An arginine in a surface loop of 2-hydroxy-3-oxopropionate reductase from Pseudomonadota is the landmark of this site, since all three CDRs of the starting nanobody meet it. The structures here are computed, and so is every verdict on whether a mutation helps, hurts or leaves binding alone; nothing is measured.

Target sequence: MGPHGAGQLAKLANQMIVGITIGAVAEALLLAERGGADPAKVREALRGGFADSRILEVHGQRMVERDFAKRAAITVQIKDLRNALTTGAELGFDAPITQLFEQLYRSAADHGWADADHAGLWLELARRNGMK

Starting nanobody: QVQLVESGGGLVQAEGSLRLSCLVSGDIFELAALGWYRQAPGKQREFVARIVTDRKIKYADSVRGRFTISKDNSKKTLYLQMGSLQPEDTAVYYCRLSLVRDYWGQGTQVTVSS

Co-folded model of the target and the binder:
């Protein structure tokens, strides 16, 4: 048996996809809002298509409502992505997307959002773009 | 620190109008969801109105058409314009700000006489 079981690897894959998809949804909804679109209507228009996901449904709604009360903290998301990066390094695997998002979540924590829900990566992306 | 200070309450006759204000300190005013709640004597606090952006506003059915919520980001002030007031609107009105956690003001009394 290798150093990592299939169940552990599946959990890491899940955490990578969740963390990255939250950022993709946040950035896309923020871009649309900057361009003058209603992010609630954009979210609904994407439902059912290739851009749809459980994350667009659940976390996208949190972003539309500006509801970042903690369900799973940004600090937990950072830990999970670091675990994925550590495992990747042990396997000789380069995960540049995960590395970028770990840095983005860390930046959110550094700017005061450590205890926000991980959908609160939206707050960091909004800050970076001067969107208040 | 985030602080919310309501003003504009008072005594008004039925069918009259009042404008409530809520001045918010802190940097999260524009990002946050902002709202008004009220509590009449002997009743639980109830939702009145909520604003996130100009395009995302919600009202309780009991006040729809009579009350208007708005905000001024430059003044960090939330407003509630109350028209066609009735005695059943008598309550302490509370300002709420939420983003990661909830912040509440101390409340302002509105009394509508018949």
């Amino acid at each position: 048996m290798g150093p990592h079981g299939a169940g552990q690897l599946a959990k890491l894959a899940n955490q990578m996809i969740v963390g990255i998809t939250i950022g993709a949804v946040a950035e896309a909804l923020l871009l649309a809002e900057r361009g003058g679109a209603d992010p609630a209507k954009v979210r609904e228009a994407l439902r059912g298509g290739f851009a749809d996901s459980r994350i667009l449904e659940v976390h996208g709604q949190r972003m539309v409502e500006r509801d970042f009360a903690k369900r799973a903290a940004i600090t937990v998301q950072i830990k999970d992505l670091r675990n994925a990066l550590t495992t990747g390094a042990e396997l000789g695997f380069d995960a540049p997307i995960t590395q970028l998002f770990e840095q983005l979540y860390r930046s959110a924590a550094d700017h005061g959002w450590a205890d926000a829900d991980h959908a609160g990566l939206w707050l960091e992306l909004a800050r970076r773009n001067g969107m208040k | 620190q985030v602080q919310l200070v309501e003003s504009g309450g008072g005594l008004v006759q039925a069918e009259g109008s009042l404008r409530l204000s809520c001045l918010v300190s802190g940097d999260i005013f524009e990002l946050a969801a902002l709202g008004w709640y009220r509590q009449a004597p002997g009743k639980q606090r109830e939702f009145v109105a909520r604003i996130v952006t100009d395009r995302k506003i919600k009202y309780a059915d009991s006040v729809r058409g009579r009350f208007t919520i708005s905000k001024d980001n430059s003044k960090k002030t939330l407003y509630l314009q109350m028209g066609s007031l009735q005695p059943e609107d008598t309550a302490v009105y509370y300002c709420r700000l939420s983003l990661v956690r909830d912040y509440w003001g101390q409340g302002t009394q509105v009394t509508v006489s018949s």

Numbering runs sequentially along each chain, with no antibody scheme, which makes that arginine Arg66. The binder's CDR1 lies against target Arg66, Trp122 and Lys132. CDR2 meets Gly36, Asp38 and the stretch from Val64 to Arg66, while CDR3 reaches a nonpolar patch formed by Phe68, Trp113, Ala116 and Leu123. All mutations are in the binder, and each variant is compared with its parent, the best design up to that point.

Ile28Leu changes a CDR1 residue that only grazes target Trp113. Predicted affinity is higher, and this variant becomes the parent. Leu28 rests against Trp113, and binder Glu30 gains a backbone hydrogen bond to target Arg66. Moving the side-chain branch outward probably helps it reach the indole ring.

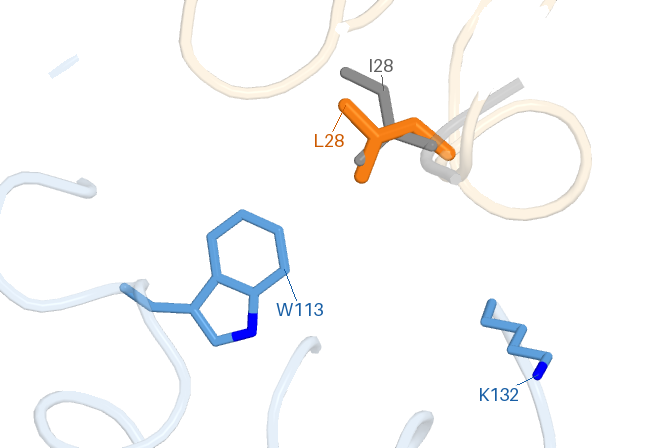
Ile28Leu, with the old side chain in gray, the new one in orange, and target Trp113 and Lys132 in blue. In every panel, a dashed line is a polar contact in that particular model; the description keeps to bonds found in a majority of the models.

Glu30Trp replaces that glutamate, which also leans on target Met131. Predicted binding is about the same, so the parent stays. Trp30 keeps the backbone bond and spreads over target Glu33, Trp122, Met131 and Lys132, while binder Leu31 trades Met131 and Lys132 for Leu123. The two neighbours may be competing for one surface.

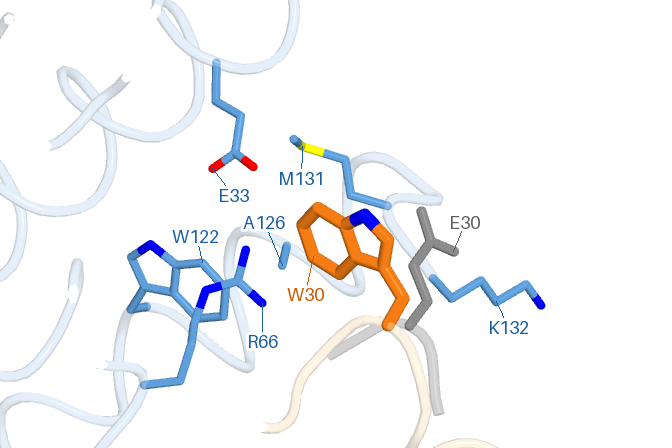
Glu30Trp among target Glu33, Arg66, Trp122, Met131 and Lys132.

Leu28Glu puts a carboxylate where leucine touches target Trp113. The result is a poorer predicted binder. Glu28 finds no lasting partner, binder Leu99 also loses Trp113, and Glu30 gives up its backbone bond. A charged group is probably a poor substitute for hydrocarbon against this ring.

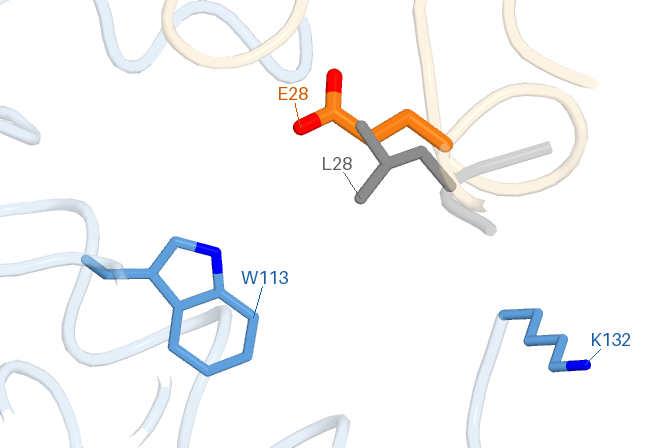
Leu28Glu beside target Trp113 and Lys132.

Glu30Phe, Arg50Tyr and Val100Ile alter all three CDRs. In the parent, Glu30 contacts target Arg66 and Met131, Arg50 forms a salt bridge with Glu65, and Val100 sits against Trp113 and Ala116. Predicted affinity is far lower. The nanobody cannot be placed reliably, so there are no new contacts to read. Removing the salt bridge is a plausible cause, but any of the three mutations could contribute.

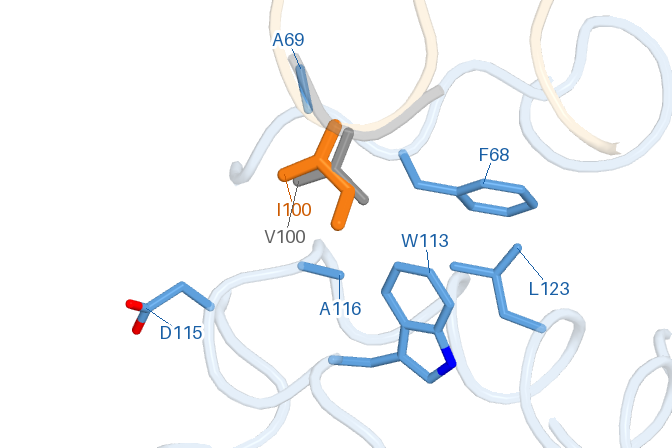
Val100Ile with target Phe68, Trp113, Ala116 and Leu123.

Val100Leu alone lengthens the CDR3 side chain lying on target Trp113 and Ala116. The modelled interface deteriorates sharply. Leu100 keeps both contacts and adds Phe68, but in CDR1, Leu28 loses target Trp113, Glu30 its bond to Arg66, and Leu31 its hold on Trp122. The extra bulk seems to be accommodated at the other loop's expense.

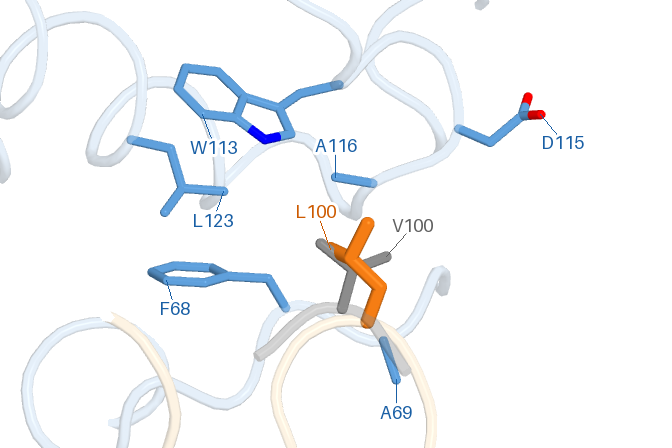
Val100Leu near target Phe68, Trp113 and Ala116.

Lys56Asn shortens a CDR2 residue that touches target Val64 and forms a salt bridge with Glu65. This is predicted to strengthen binding, and Asn56 joins Leu28 in the parent. The asparagine hydrogen-bonds to the backbone of Val64. A short amide may cost less to hold in place than a flexible lysine, and binder Arg50 still pairs with Glu65.

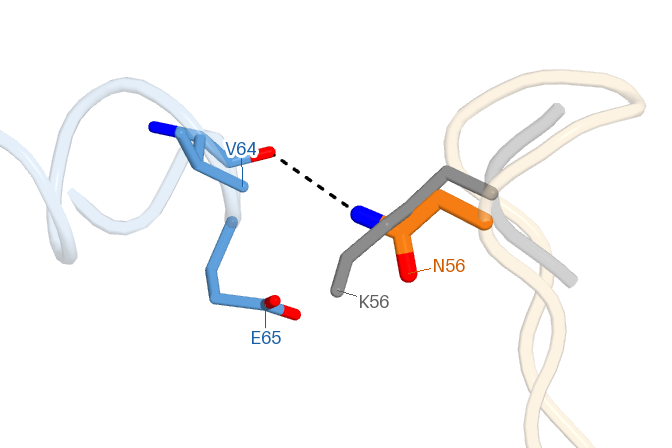
Lys56Asn next to target Val64 and Glu65.

Val52Ile adds a carbon to a CDR2 side chain resting on target Arg66. Predicted affinity hardly moves, and valine is retained. Ile52 reaches Glu65 as well as Arg66, which suggests there is room here but little to gain by filling it.

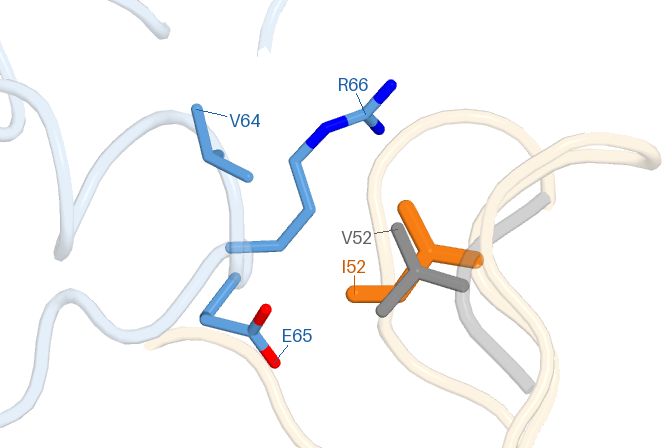
Val52Ile alongside target Val64, Glu65 and Arg66.

Leu31Gln, Asn56Phe and Ser98Thr come together. Leu31 makes a backbone hydrogen bond to target Arg66 and nestles among Trp122, Met131 and Lys132; Asn56 bonds to Val64; Ser98 just brushes Arg66. This variant is a much poorer predicted binder. Gln31 loses Trp122 and Met131, Phe56 lies on Val64 and Glu65 without the hydrogen bond, and Thr98 remains marginal. Binder Arg55 and Val100 also slip off target Asp38 and Trp113, respectively. Lost nonpolar contact and the missing bond may both matter.

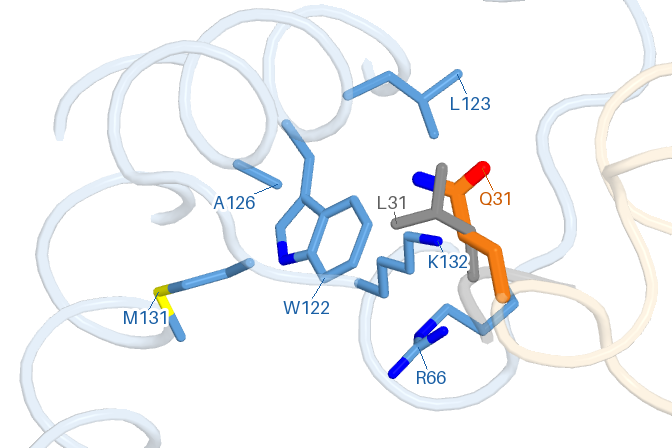
Leu31Gln amid target Arg66, Trp122, Met131 and Lys132.

Another variant combines Leu28Phe, Arg55Val and Val100Leu. Leu28 and Val100 share target Trp113, with Val100 also on Ala116, while Arg55 hydrogen-bonds to the Gly36 backbone and touches Asp38. Predicted affinity is lower. The new side chains keep those packing partners, but Val55 cannot make the bond to Gly36. Val100Leu is a suspect from its earlier showing, though the effects cannot be separated.

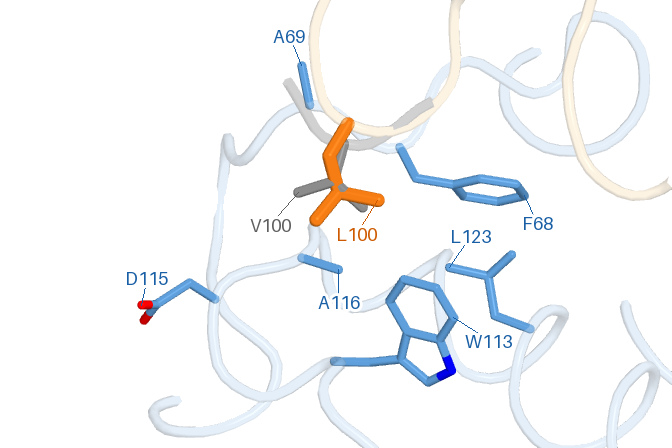
Val100Leu with target Phe68, Trp113, Ala116 and Leu123.

Glu30Asp, Leu31Arg and Ala33Thr all fall in CDR1. In the current parent, Glu30 only skims target Arg66 and Lys132, Leu31 holds Arg66, Trp122, Met131 and Lys132, and Ala33 scarcely reaches Glu65 and Arg66. Together they are predicted to weaken binding greatly. Asp30 gains a backbone hydrogen bond to Arg66 and Thr33 bonds to the Glu65 backbone, but Arg31 abandons Trp122 and Met131. The same loss accompanies Gln31, hinting that this patch needs nonpolar cover.

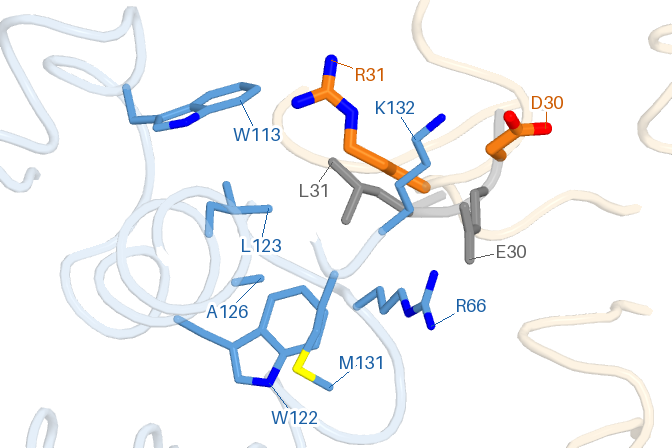
Leu31Arg and Glu30Asp near target Arg66, Trp122, Met131 and Lys132.

Asn56Ile swaps the amide bonded to the backbone of target Val64 for a hydrocarbon. The modelled interface deteriorates. Ile56 makes only glancing contact with target Asp38, Pro39, Val64 and Glu65, and a new bond from binder Arg50 to the Glu65 backbone does not compensate. This supports the idea that the asparagine's hydrogen bond matters.

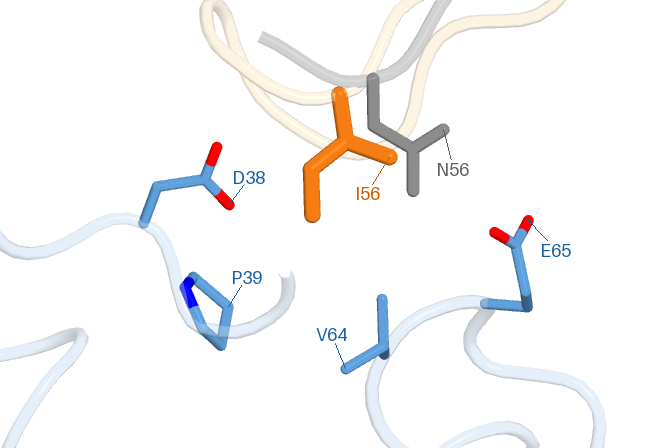
Asn56Ile with target Asp38, Pro39, Val64 and Glu65.

Thr53Ala trims a CDR2 residue at the fringe of target Glu33 and Arg66. It is an equivalent predicted binder, and the parent is kept. Ala53 stays peripheral. Binder Arg55 exchanges its contact with target Asp38 for a salt bridge to Glu33, while Asn56 loses its bond to Val64, so gains and losses may cancel.

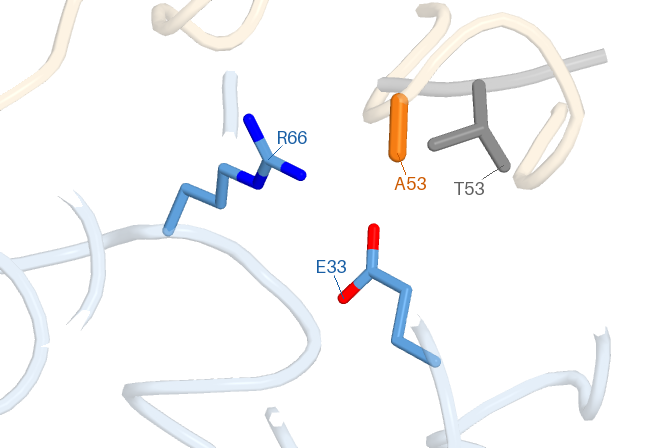
Thr53Ala beside target Glu33 and Arg66.

Arg50Pro, Asn56Ser and Lys58Arg rework CDR2, where Arg50 pairs with target Glu65, Asn56 bonds to Val64, and Lys58 lightly touches Glu65. Predicted affinity drops steeply. None of the new residues keeps a stable contact, and binder Arg55 loses target Asp38. Removing two polar anchors is the likely problem, and proline could also distort the strand.

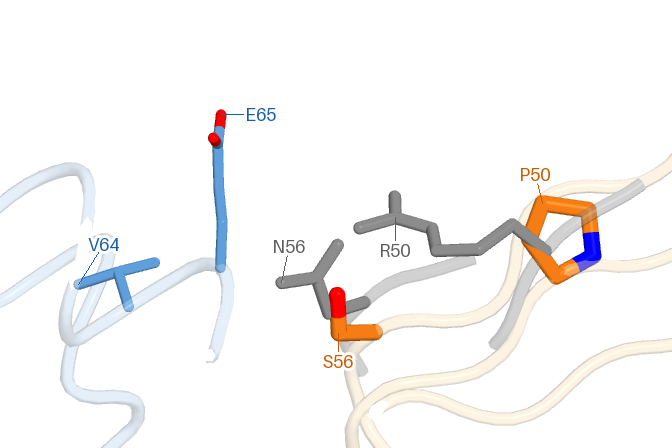
Asn56Ser and Arg50Pro with target Val64 and Glu65.

Val52Asp, Asn56Lys and Val100Phe change the residues that meet target Arg66, Val64, and Trp113 plus Ala116, respectively. The combination is a far poorer predicted binder, with no trustworthy placement and so no contacts to explain it. Lys56 undoes an earlier gain, and phenylalanine may crowd a position where even leucine does badly. The role of Asp52 is unknown.

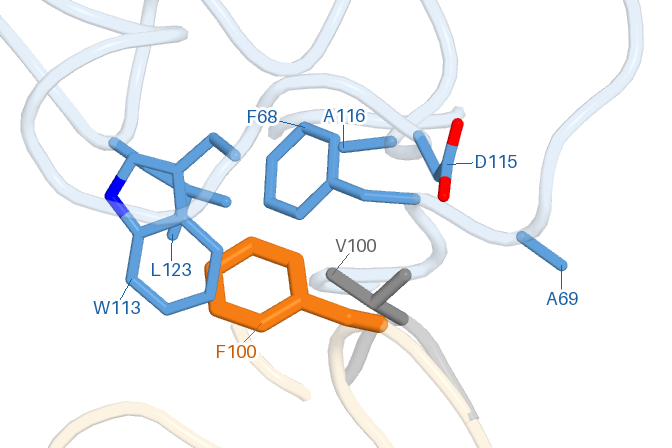
Val100Phe, with the variant laid onto the parent's pose, near target Phe68, Trp113 and Ala116.

Leu99Tyr enlarges a CDR3 residue that sits among target Phe68, Trp113 and Leu123 and shares a backbone-to-backbone hydrogen bond with Phe68. This is predicted to weaken binding severely. No dependable bound arrangement emerges. A reasonable inference is that the phenol ring is too long, or too polar at its tip, for this nonpolar spot.

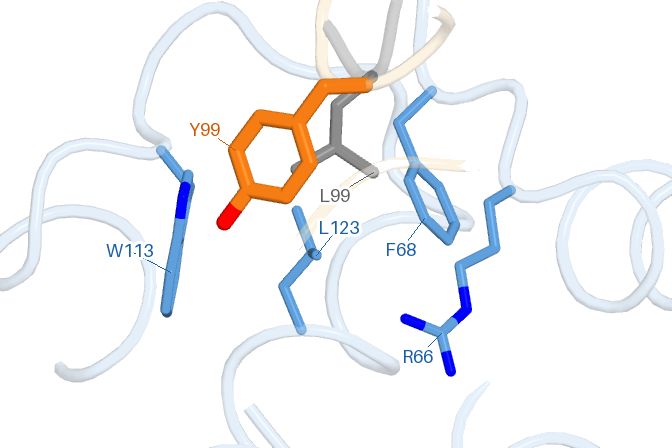
Leu99Tyr among target Arg66, Phe68, Trp113 and Leu123.

Glu30Trp, Leu31Tyr and Leu99Val span CDR1 and CDR3. Glu30 has only faint contact with target Arg66 and Lys132, Leu31 bonds to Arg66 and covers Trp122, Met131 and Lys132, and Leu99 lies against Phe68, Trp113 and Leu123. The modelled interface improves, and all three mutations are kept. Trp30 now supplies the backbone bond to Arg66 and presses against Arg66, Trp122, Ala126, Met131 and Lys132. Tyr31 settles on Leu123, and Val99 retains Trp113, Leu123 and the backbone bond to Phe68. Binder framework residue Lys71 comes near the like-charged target Arg66, a possible cost. Since Glu30Trp alone is neutral in an earlier parent, the residues may be sharing out the surface better, but none can take individual credit.

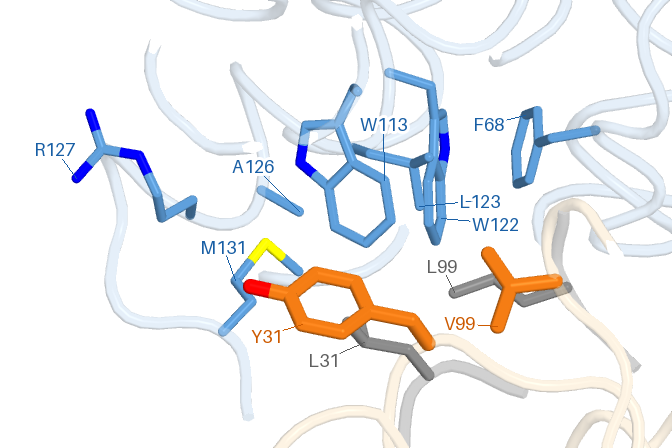
Leu99Val and Leu31Tyr with target Phe68, Trp113, Trp122 and Leu123.

That variant is the best overall. It carries Ile28Leu, Glu30Trp, Leu31Tyr, Lys56Asn and Leu99Val, has a confidently modelled interface, and is a far better predicted binder than the starting nanobody.

Final sequence: QVQLVESGGGLVQAEGSLRLSCLVSGDLFWYAALGWYRQAPGKQREFVARIVTDRNIKYADSVRGRFTISKDNSKKTLYLQMGSLQPEDTAVYYCRLSVVRDYWGQGTQVTVSS

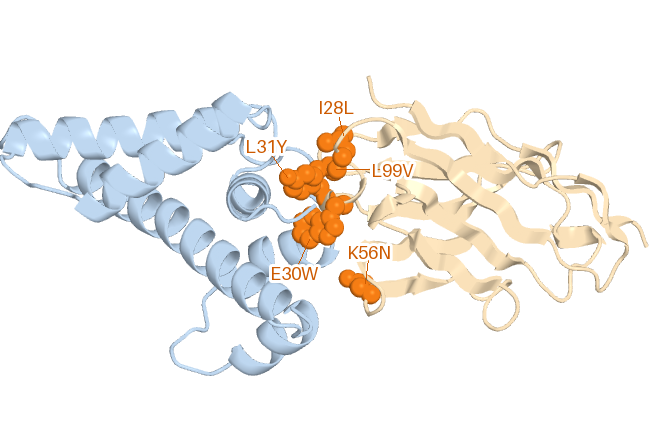
The whole final complex, with the target in pale blue, the binder in pale orange, and side chains that differ from the start as orange spheres.

For this target, the predictions favor compact aliphatic side chains around Trp113 and Leu123: leucine at binder position 28, valine or leucine at 99 with its backbone bonded to target Phe68, and valine at 100. They also favor a CDR1 that makes a backbone bond to target Arg66 and gives Trp122 and Met131 nonpolar cover, best seen with Trp30 in the company of Tyr31 and Val99. CDR2 does best with polar anchors: Arg50 paired with target Glu65, Arg55 bonded to the Gly36 backbone, and Asn56 to the Val64 backbone. Binder positions 52 and 53 tolerate small changes.

The predictions argue against glutamate at 28, isoleucine at 56 and extra bulk at 99 or 100. Less certainly, because the evidence comes from combined mutations, they also disfavor glutamine or arginine at 31 and the loss of either CDR2 arginine anchor.